Nanobody substitutions against a DUF2442 protein

A tryptophan near the amino terminus is the most distinctive residue of this site on a DUF2442 domain-containing protein from Geobacteraceae. Every structure and binding outcome here is a computational estimate, and none has been measured.

Target sequence: MYWDVISATVTNHLEFSVTFADGLSGRVKLLPTHLHGVFAPLGDPDMFNRLQVSDGFVSWPGNIDLAPDAMYEAIRRDGEWLLD

Starting nanobody: QVQLVESGGGSVQAGGSLRLSCAASGNIFSIHQMGWFRQAPGKEREGVAALHVITRRTYYADSVKGRFTVSLDNAKNTVYLQMNSLKPEDTALYYCAAAKDPALSGLGLEEDYDYWGQGTQVTVSA

The two are predicted to dock like this:
């Protein structure tokens, strides 16, 4: 799918850049207000730095994933995704 | 506001099958993920299966993988849980849940889901 993530790189704490299968790229930033539920562990930089790409989506250890369709749409629309 | 109504629960002998349904109504366009949870007597409610609405990606707890299948019928706004090869330890109250957070992927935790059904009982006898 065009919203498949092909690469992602941590650029700062709670921040990474991403490139999609169709060449779209942009920035994702998790604001502290999003660090709840399944996302709570990402507040630890050691955990956040373990970002990886699997099967077209970004993930972290512990089954912490971000939905690539929502990421793509936000970046297509705004050039970045600020998760609030 | 979203309403979720489960159906299809019942009693079955071990090795049998059941299909649960969860009909969604209301502001369904705000929903990005559907999930199934279950709670056995005296235990915490646990995630069983989930489906992300747009990508149709599915996720399963290890204890049900290969036996349970979650699916979505968009025309009916209904998510299903097909449960095969049922075991007595699958006995529980099964809940349908829906999440508004478009970022959610994977099973998630109970607190990641915003709307809940009333539950439907599944009883598997030895």
């Amino acid at each position: 799918m065009y919203w498949d993530v092909i690469s992602a790189t941590v650029t700062n704490h709670l921040e990474f850049s991403v490139t999609f299968a169709d060449g779209l790229s942009g920035r994702v930033k998790l604001l502290p207000t999003h660090l709840h539920g399944v996302f709570a562990p990402l507040g630890d930089p050691d955990m956040f730095n373990r970002l990886q790409v699997s099967d077209g989506f970004v993930s972290w250890p512990g089954n912490i994933d971000l939905a690539p369709d929502a990421m793509y749409e936000a970046i297509r629309r705004d050039g970045e995704w600020l998760l609030d | 506001q979203v309403q979720l109504v489960e159906s299809g629960g019942g009693s079955v002998q071990a090795g049998g099958s059941l299909r649960l349904s969860c009909a969604a109504s209301g502001n369904i366009f705000s929903i990005h993920q559907m999930g199934w949870f279950r709670q056995a007597p005296g235990k915490e409610r646990e995630g069983v299966a989930a489906l992300h609405v747009i990508t149709r990606r599915t996720y399963y707890a290890d204890s049900v993988k290969g036996r349970f299948t979650v699916s979505l019928d968009n025309a009916k706004n209904t998510v299903y849980l097909q449960m095969n090869s049922l075991k007595p330890e699958d006995t529980a109250l099964y809940y349908c849940a829906a999440a508004k957070d478009p970022a959610l992927s994977g099973l998630g935790l109970e607190e990641d889901y915003d709307y809940w059904g009333q539950g439907t009982q599944v009883t598997v006898s030895a």

Numbering runs sequentially along each chain, without an antibody scheme. The binder's CDR2 loop meets target Trp3, Asp55, Phe57 and Asp69, while CDR3 meets target His34, Gly37, Val38, Asp65 to Ala67, and Trp81. Each variant is made from, and compared with, the best design so far, called the incumbent.

With valine in place of Ala103 in CDR3, is the predicted binder stronger or weaker than the incumbent? Far weaker. The alanine rests against target Trp81 while its backbone hydrogen-bonds to that of target Ala67. The valine variant has no reliable pose, perhaps because a branched side chain holds the backbones apart.

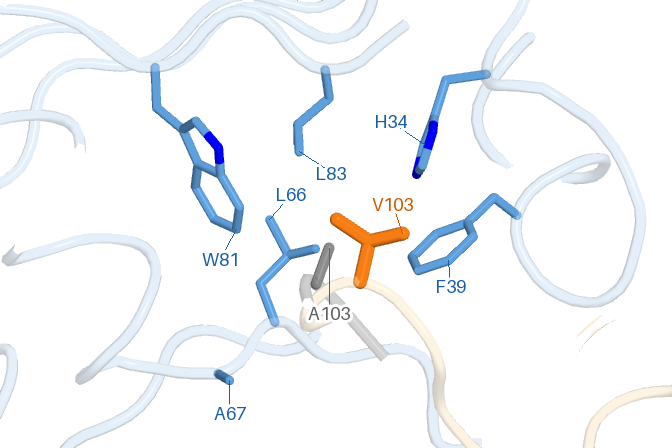
Valine (orange) in place of binder Ala103 (gray), with target residues including Ala67 and Trp81 in blue. The close-ups each come from a single predicted structure, whose polar contacts are dashed; the discussion ignores those that don't recur across predictions.

Does asparagine in place of Asp112 in CDR3 hurt predicted binding? No, it helps, and this variant becomes the incumbent. Asparagine keeps the hydrogen bond to the backbone of target Val38 and the contact with Gly37, though packing against Val38 drops away. Binder Leu104 also gains contact with target Phe39. A neutral amide may be easier to settle against this loop than a charged carboxylate.

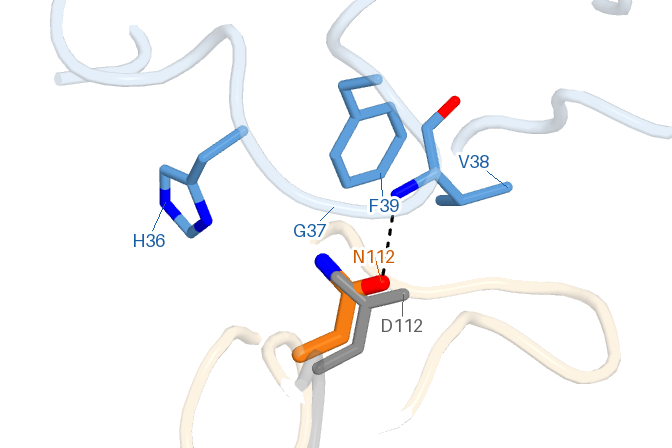
Asparagine in place of binder Asp112, beside target His36, Gly37, Val38 and Phe39.

How would serine in place of Asp101 in CDR3 change the interaction? It is predicted to weaken it greatly. The aspartate hydrogen-bonds to target His34, and with serine the binder cannot be placed with confidence. Serine may be too short to reach the histidine, and it lacks the charge.

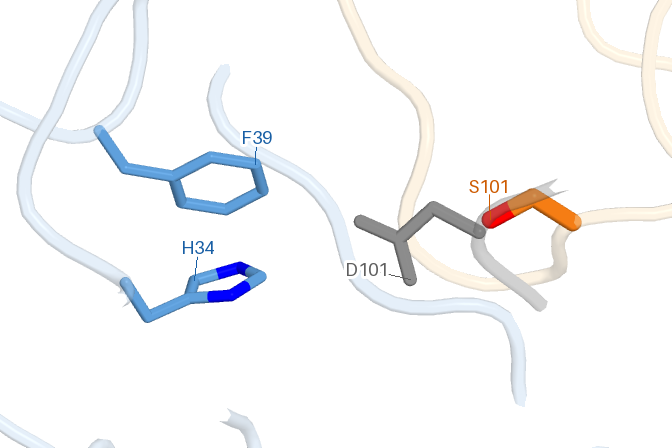
Serine in place of binder Asp101, with target His34 and Phe39.

Which better describes the variant with glutamine in place of Asp101, stronger or weaker? Much weaker, by prediction. Glutamine can form hydrogen bonds, yet no dependable pose emerges to show one with target His34. Since shorter and longer neutral residues both fare badly, aspartate's reach, charge or both probably matter.

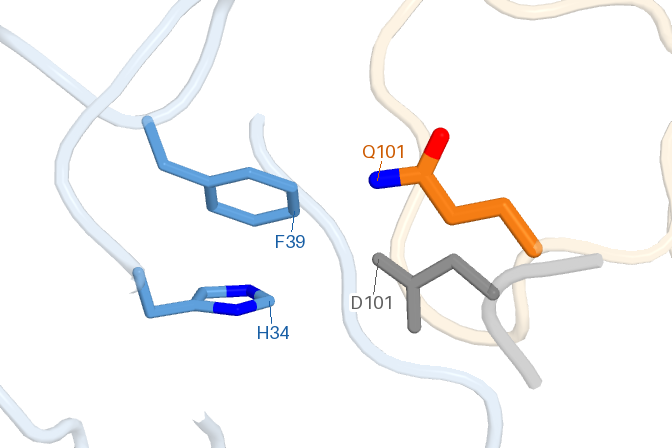
Glutamine in place of binder Asp101, with target His34 and Phe39.

Before tyrosine in place of Asn112 goes on an order sheet, is it expected to hurt binding? Yes, severely. Asparagine lies against target Gly37 and bonds to the Val38 backbone, whereas the tyrosine variant's binding mode is unresolved. A large ring plausibly cannot fit so close to the target's main chain.

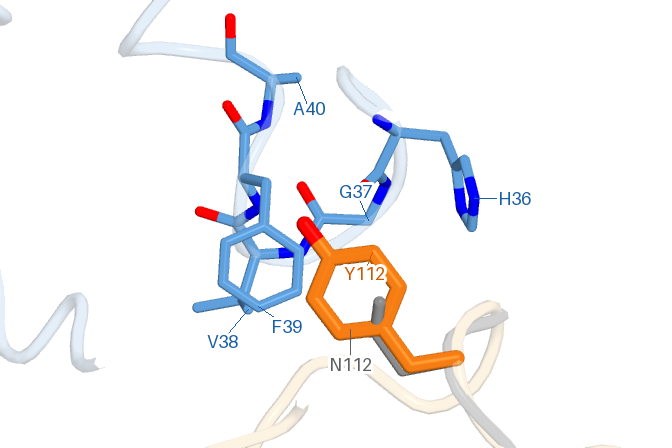
Tyrosine in place of binder Asn112, laid onto the earlier design's pose beside target His36 to Ala40.

What would tyrosine in place of Arg57 in CDR2 do to the interaction? It would strengthen it in the model, and the substitution is carried forward. Arginine hydrogen-bonds to the backbone of target Asp55 and leans on target Phe57, while tyrosine only grazes target Trp3 and Asp4. These contacts do not explain the gain.

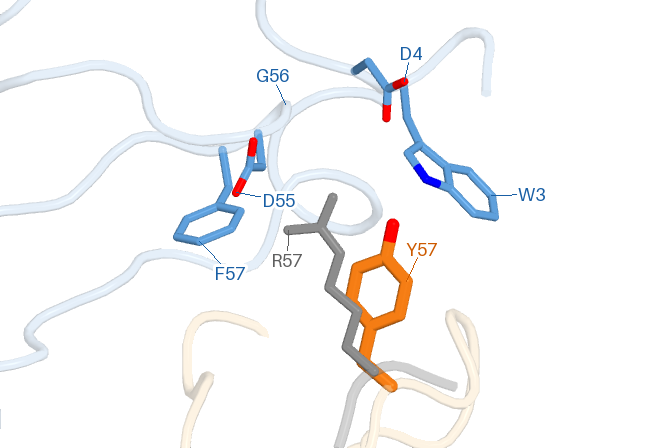
Tyrosine in place of binder Arg57, with target Trp3, Asp4, Asp55 and Phe57.

Does leucine in place of Ile54 in CDR2 give a stronger binder or a weaker one? A stronger one is predicted, and it takes over as incumbent. Isoleucine touches target Trp3 and Asp69. Leucine keeps only Asp69, but binder Tyr57 now settles against target Phe57. Moving the side chain's branch point may let the loop seat better.

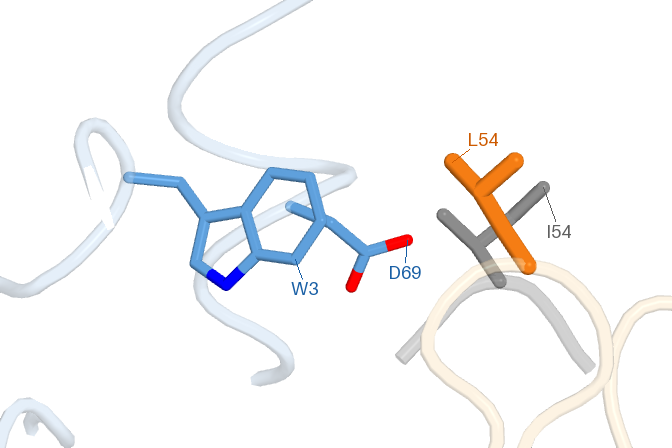
Leucine in place of binder Ile54, with target Trp3 and Asp69.

With CDR2 thus altered, does tyrosine in place of Asn112 harm binding? Yes, predicted binding again falls sharply. Asparagine here contacts target Gly37 and Val38 and retains its bond to the Val38 backbone, while tyrosine yields no trustworthy complex. Changes in the other loop apparently do nothing to accommodate the ring.

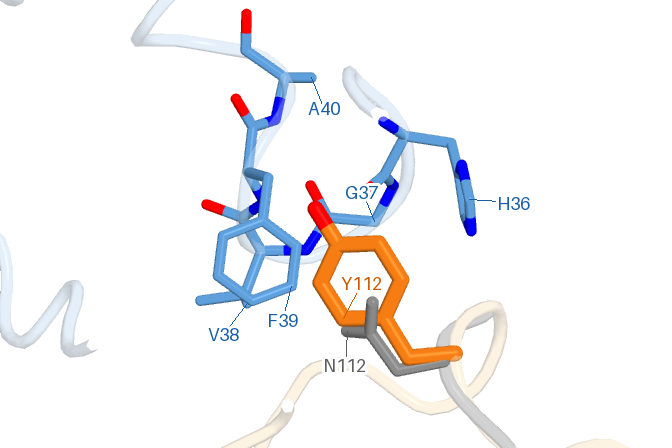
Tyrosine in place of binder Asn112, overlaid on the earlier design's pose near target Gly37, Val38 and Phe39.

How would leucine in place of Pro102 in CDR3 affect binding? It is expected to weaken it greatly. Proline only brushes target Ala67 and Ala70, so direct contact hardly accounts for the leucine variant's uncertain placement. The proline ring may instead hold the backbone in a shape that positions binder Asp101 and Ala103.

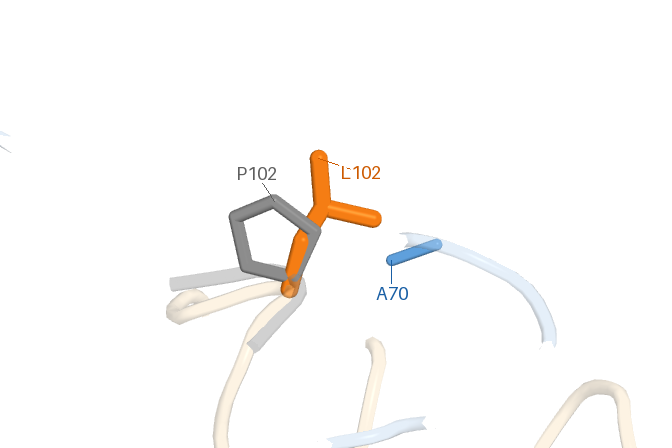
Leucine in place of binder Pro102, with target Ala70.

Is the variant with tyrosine in place of Leu109 in CDR3 stronger or weaker than the incumbent? Far weaker, as computed. Either side chain lies against target Gly37 and Val38, but in the variant binder Tyr57 loses its packing against target Phe57 and the hydrogen bond it has by now formed with target Trp3. The larger ring may shift the whole binder, at a cost to CDR2.

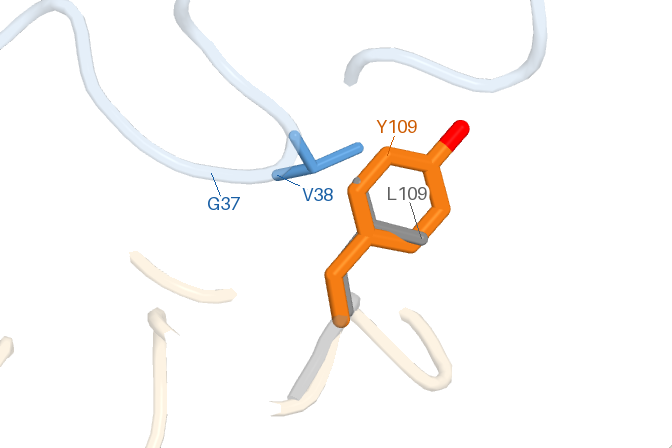
Tyrosine in place of binder Leu109, with target Gly37 and Val38.

Would ordering phenylalanine in place of Leu54 mean giving up affinity? No, predicted affinity improves, and the substitution is kept. Leucine contacts target Asp69, whereas phenylalanine reaches Trp3 as well. Isoleucine also touches both, so the benefit probably lies in how the aromatic ring fits beside the tryptophan, beyond merely reaching it.

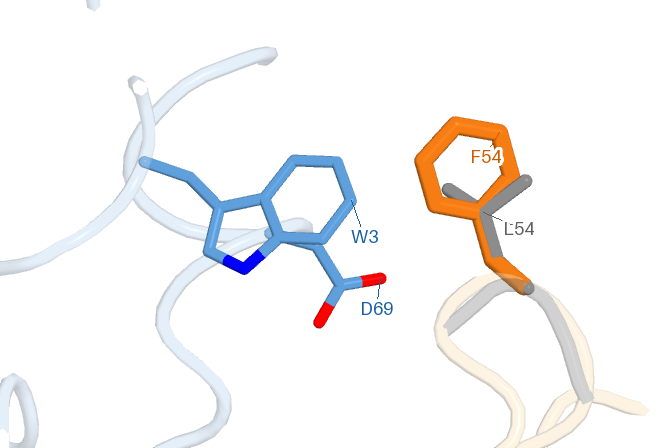
Phenylalanine in place of binder Leu54, with target Trp3 and Asp69.

How would arginine in place of Tyr57, restoring the starting residue, change the interaction? It would greatly weaken the modelled interaction. Arginine still meets target Phe57 but gives up tyrosine's hydrogen bond and packing with target Trp3. Binder Glu111 regains contact with target Gly37 and a hydrogen bond to its backbone, which apparently cannot make up for that loss.

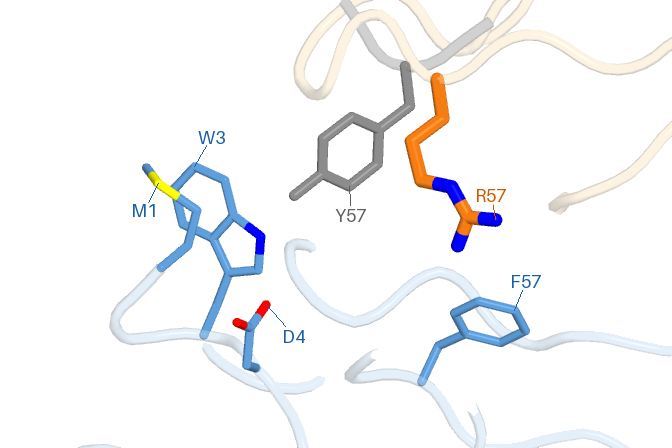
Arginine in place of binder Tyr57, with target Met1, Trp3, Asp4 and Phe57.

Which is expected from leucine in place of Thr55 in CDR2, tighter binding or looser? Much looser binding is predicted. Threonine nestles against target Trp3 and Asp69, and leucine leaves the pose in doubt. The space may suit only a small, partly polar side chain.

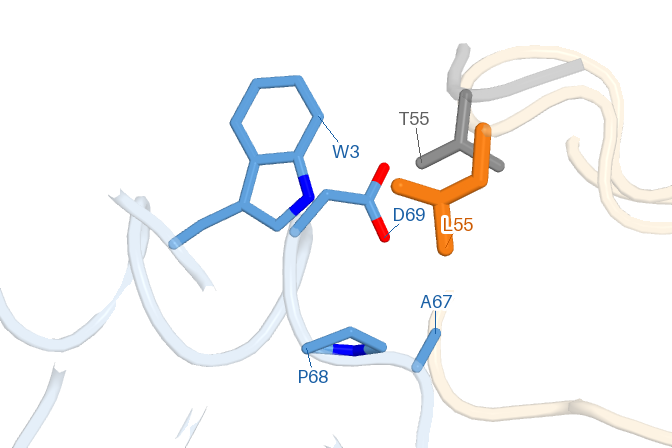
Leucine in place of binder Thr55, with target Trp3, Ala67, Pro68 and Asp69.

Does binding suffer with phenylalanine in place of Leu104 in CDR3? Yes, heavily, according to the prediction. Leucine makes a hydrophobic contact with target Phe39. Pairing aromatic rings can be favorable, but this variant finds no convincing arrangement, suggesting that the wider, rigid ring fits poorly.

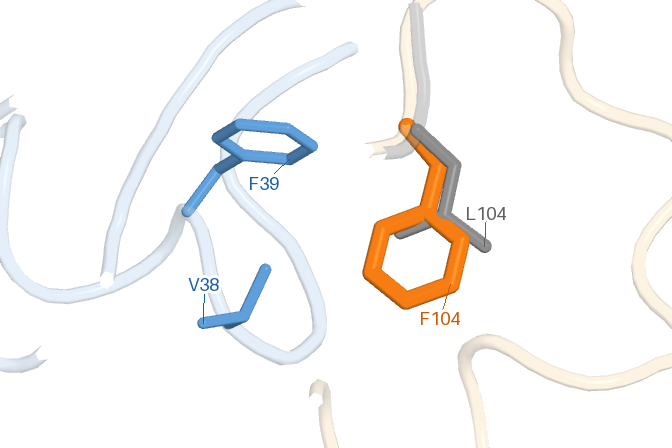
Phenylalanine in place of binder Leu104, with target Val38 and Phe39.

What effect would aspartate in place of Gly108 in CDR3 have? A large loss of predicted binding. Glycine makes only glancing contact with target Val38, and the aspartate variant cannot be reliably positioned. The loop may need glycine's backbone freedom, or a charge may be unwelcome beside the nonpolar valine.

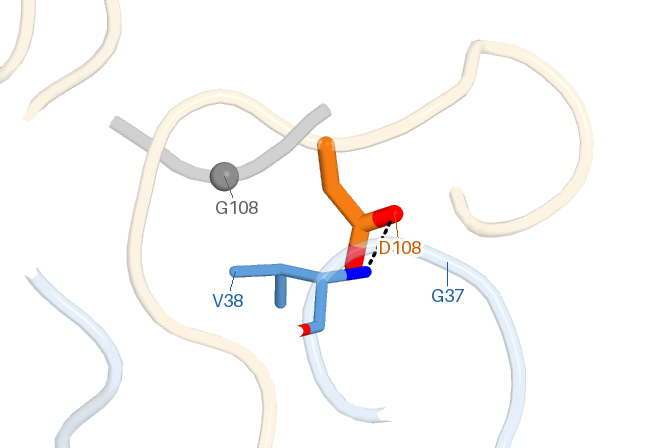
Aspartate in place of binder Gly108, with target Gly37 and Val38.

Does phenylalanine in place of Ala103 make a stronger binder or a weaker one? A far weaker one in the prediction. No credible pose remains to preserve alanine's backbone bond with target Ala67 or its contact with Trp81. Together with the valine result, this suggests room for little more than a methyl group.

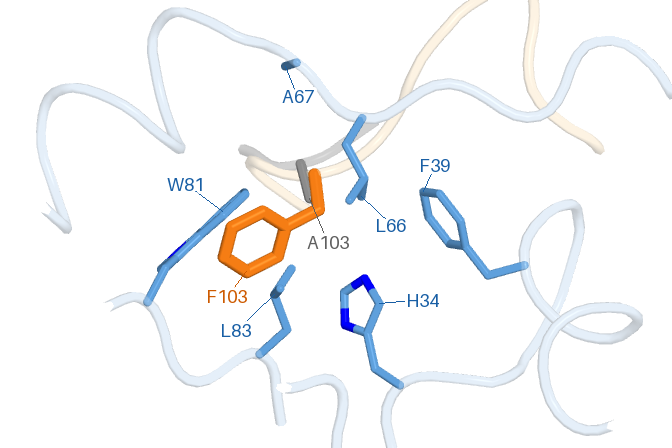
Phenylalanine in place of binder Ala103, laid onto the earlier design's pose near target Leu66, Ala67 and Trp81.

The best design overall carries phenylalanine in place of Ile54, tyrosine in place of Arg57 and asparagine in place of Asp112. It is predicted to bind far better than the starting nanobody, with a confidently modelled interface.

Final sequence: QVQLVESGGGSVQAGGSLRLSCAASGNIFSIHQMGWFRQAPGKEREGVAALHVFTRYTYYADSVKGRFTVSLDNAKNTVYLQMNSLKPEDTALYYCAAAKDPALSGLGLEENYDYWGQGTQVTVSA

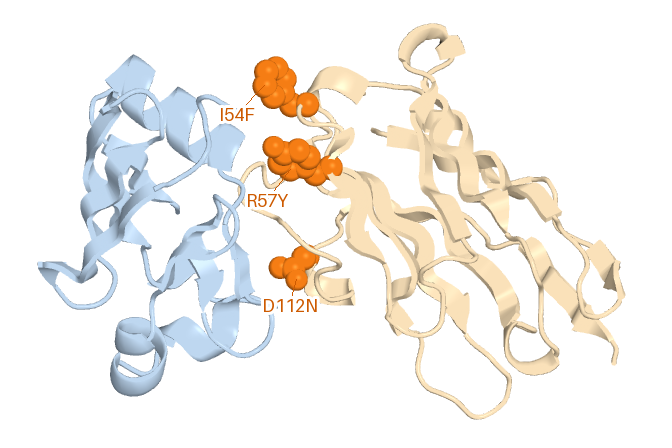
The final complex, with the target pale blue, the binder pale orange and side chains that differ from the start as orange spheres.

In CDR2, the predictions favor aromatic side chains around target Trp3: binder Phe54, which also meets target Asp69, and binder Tyr57, which hydrogen-bonds to the tryptophan and rests against target Phe57. Between them, compact Thr55 is preferred to leucine. Binder His52 hydrogen-bonds to target Asp69, though no variant tests it.

In CDR3, they favor Asp101 for its bond to target His34, tiny Ala103 against target Ala67 and Trp81, and neutral Asn112, which in the final design bonds to the backbones of target His36 and Val38. Aliphatic Leu104 covers target Phe39, and Leu109 covers target Gly37 and Val38. Binder Ser105, also untested, lies along target Asp65 to Ala67. The predictions argue for keeping binder Pro102 and Gly108, and against serine or glutamine at 101, added bulk at 103, aromatic rings at 104, 109 or 112, and a return to arginine at 57.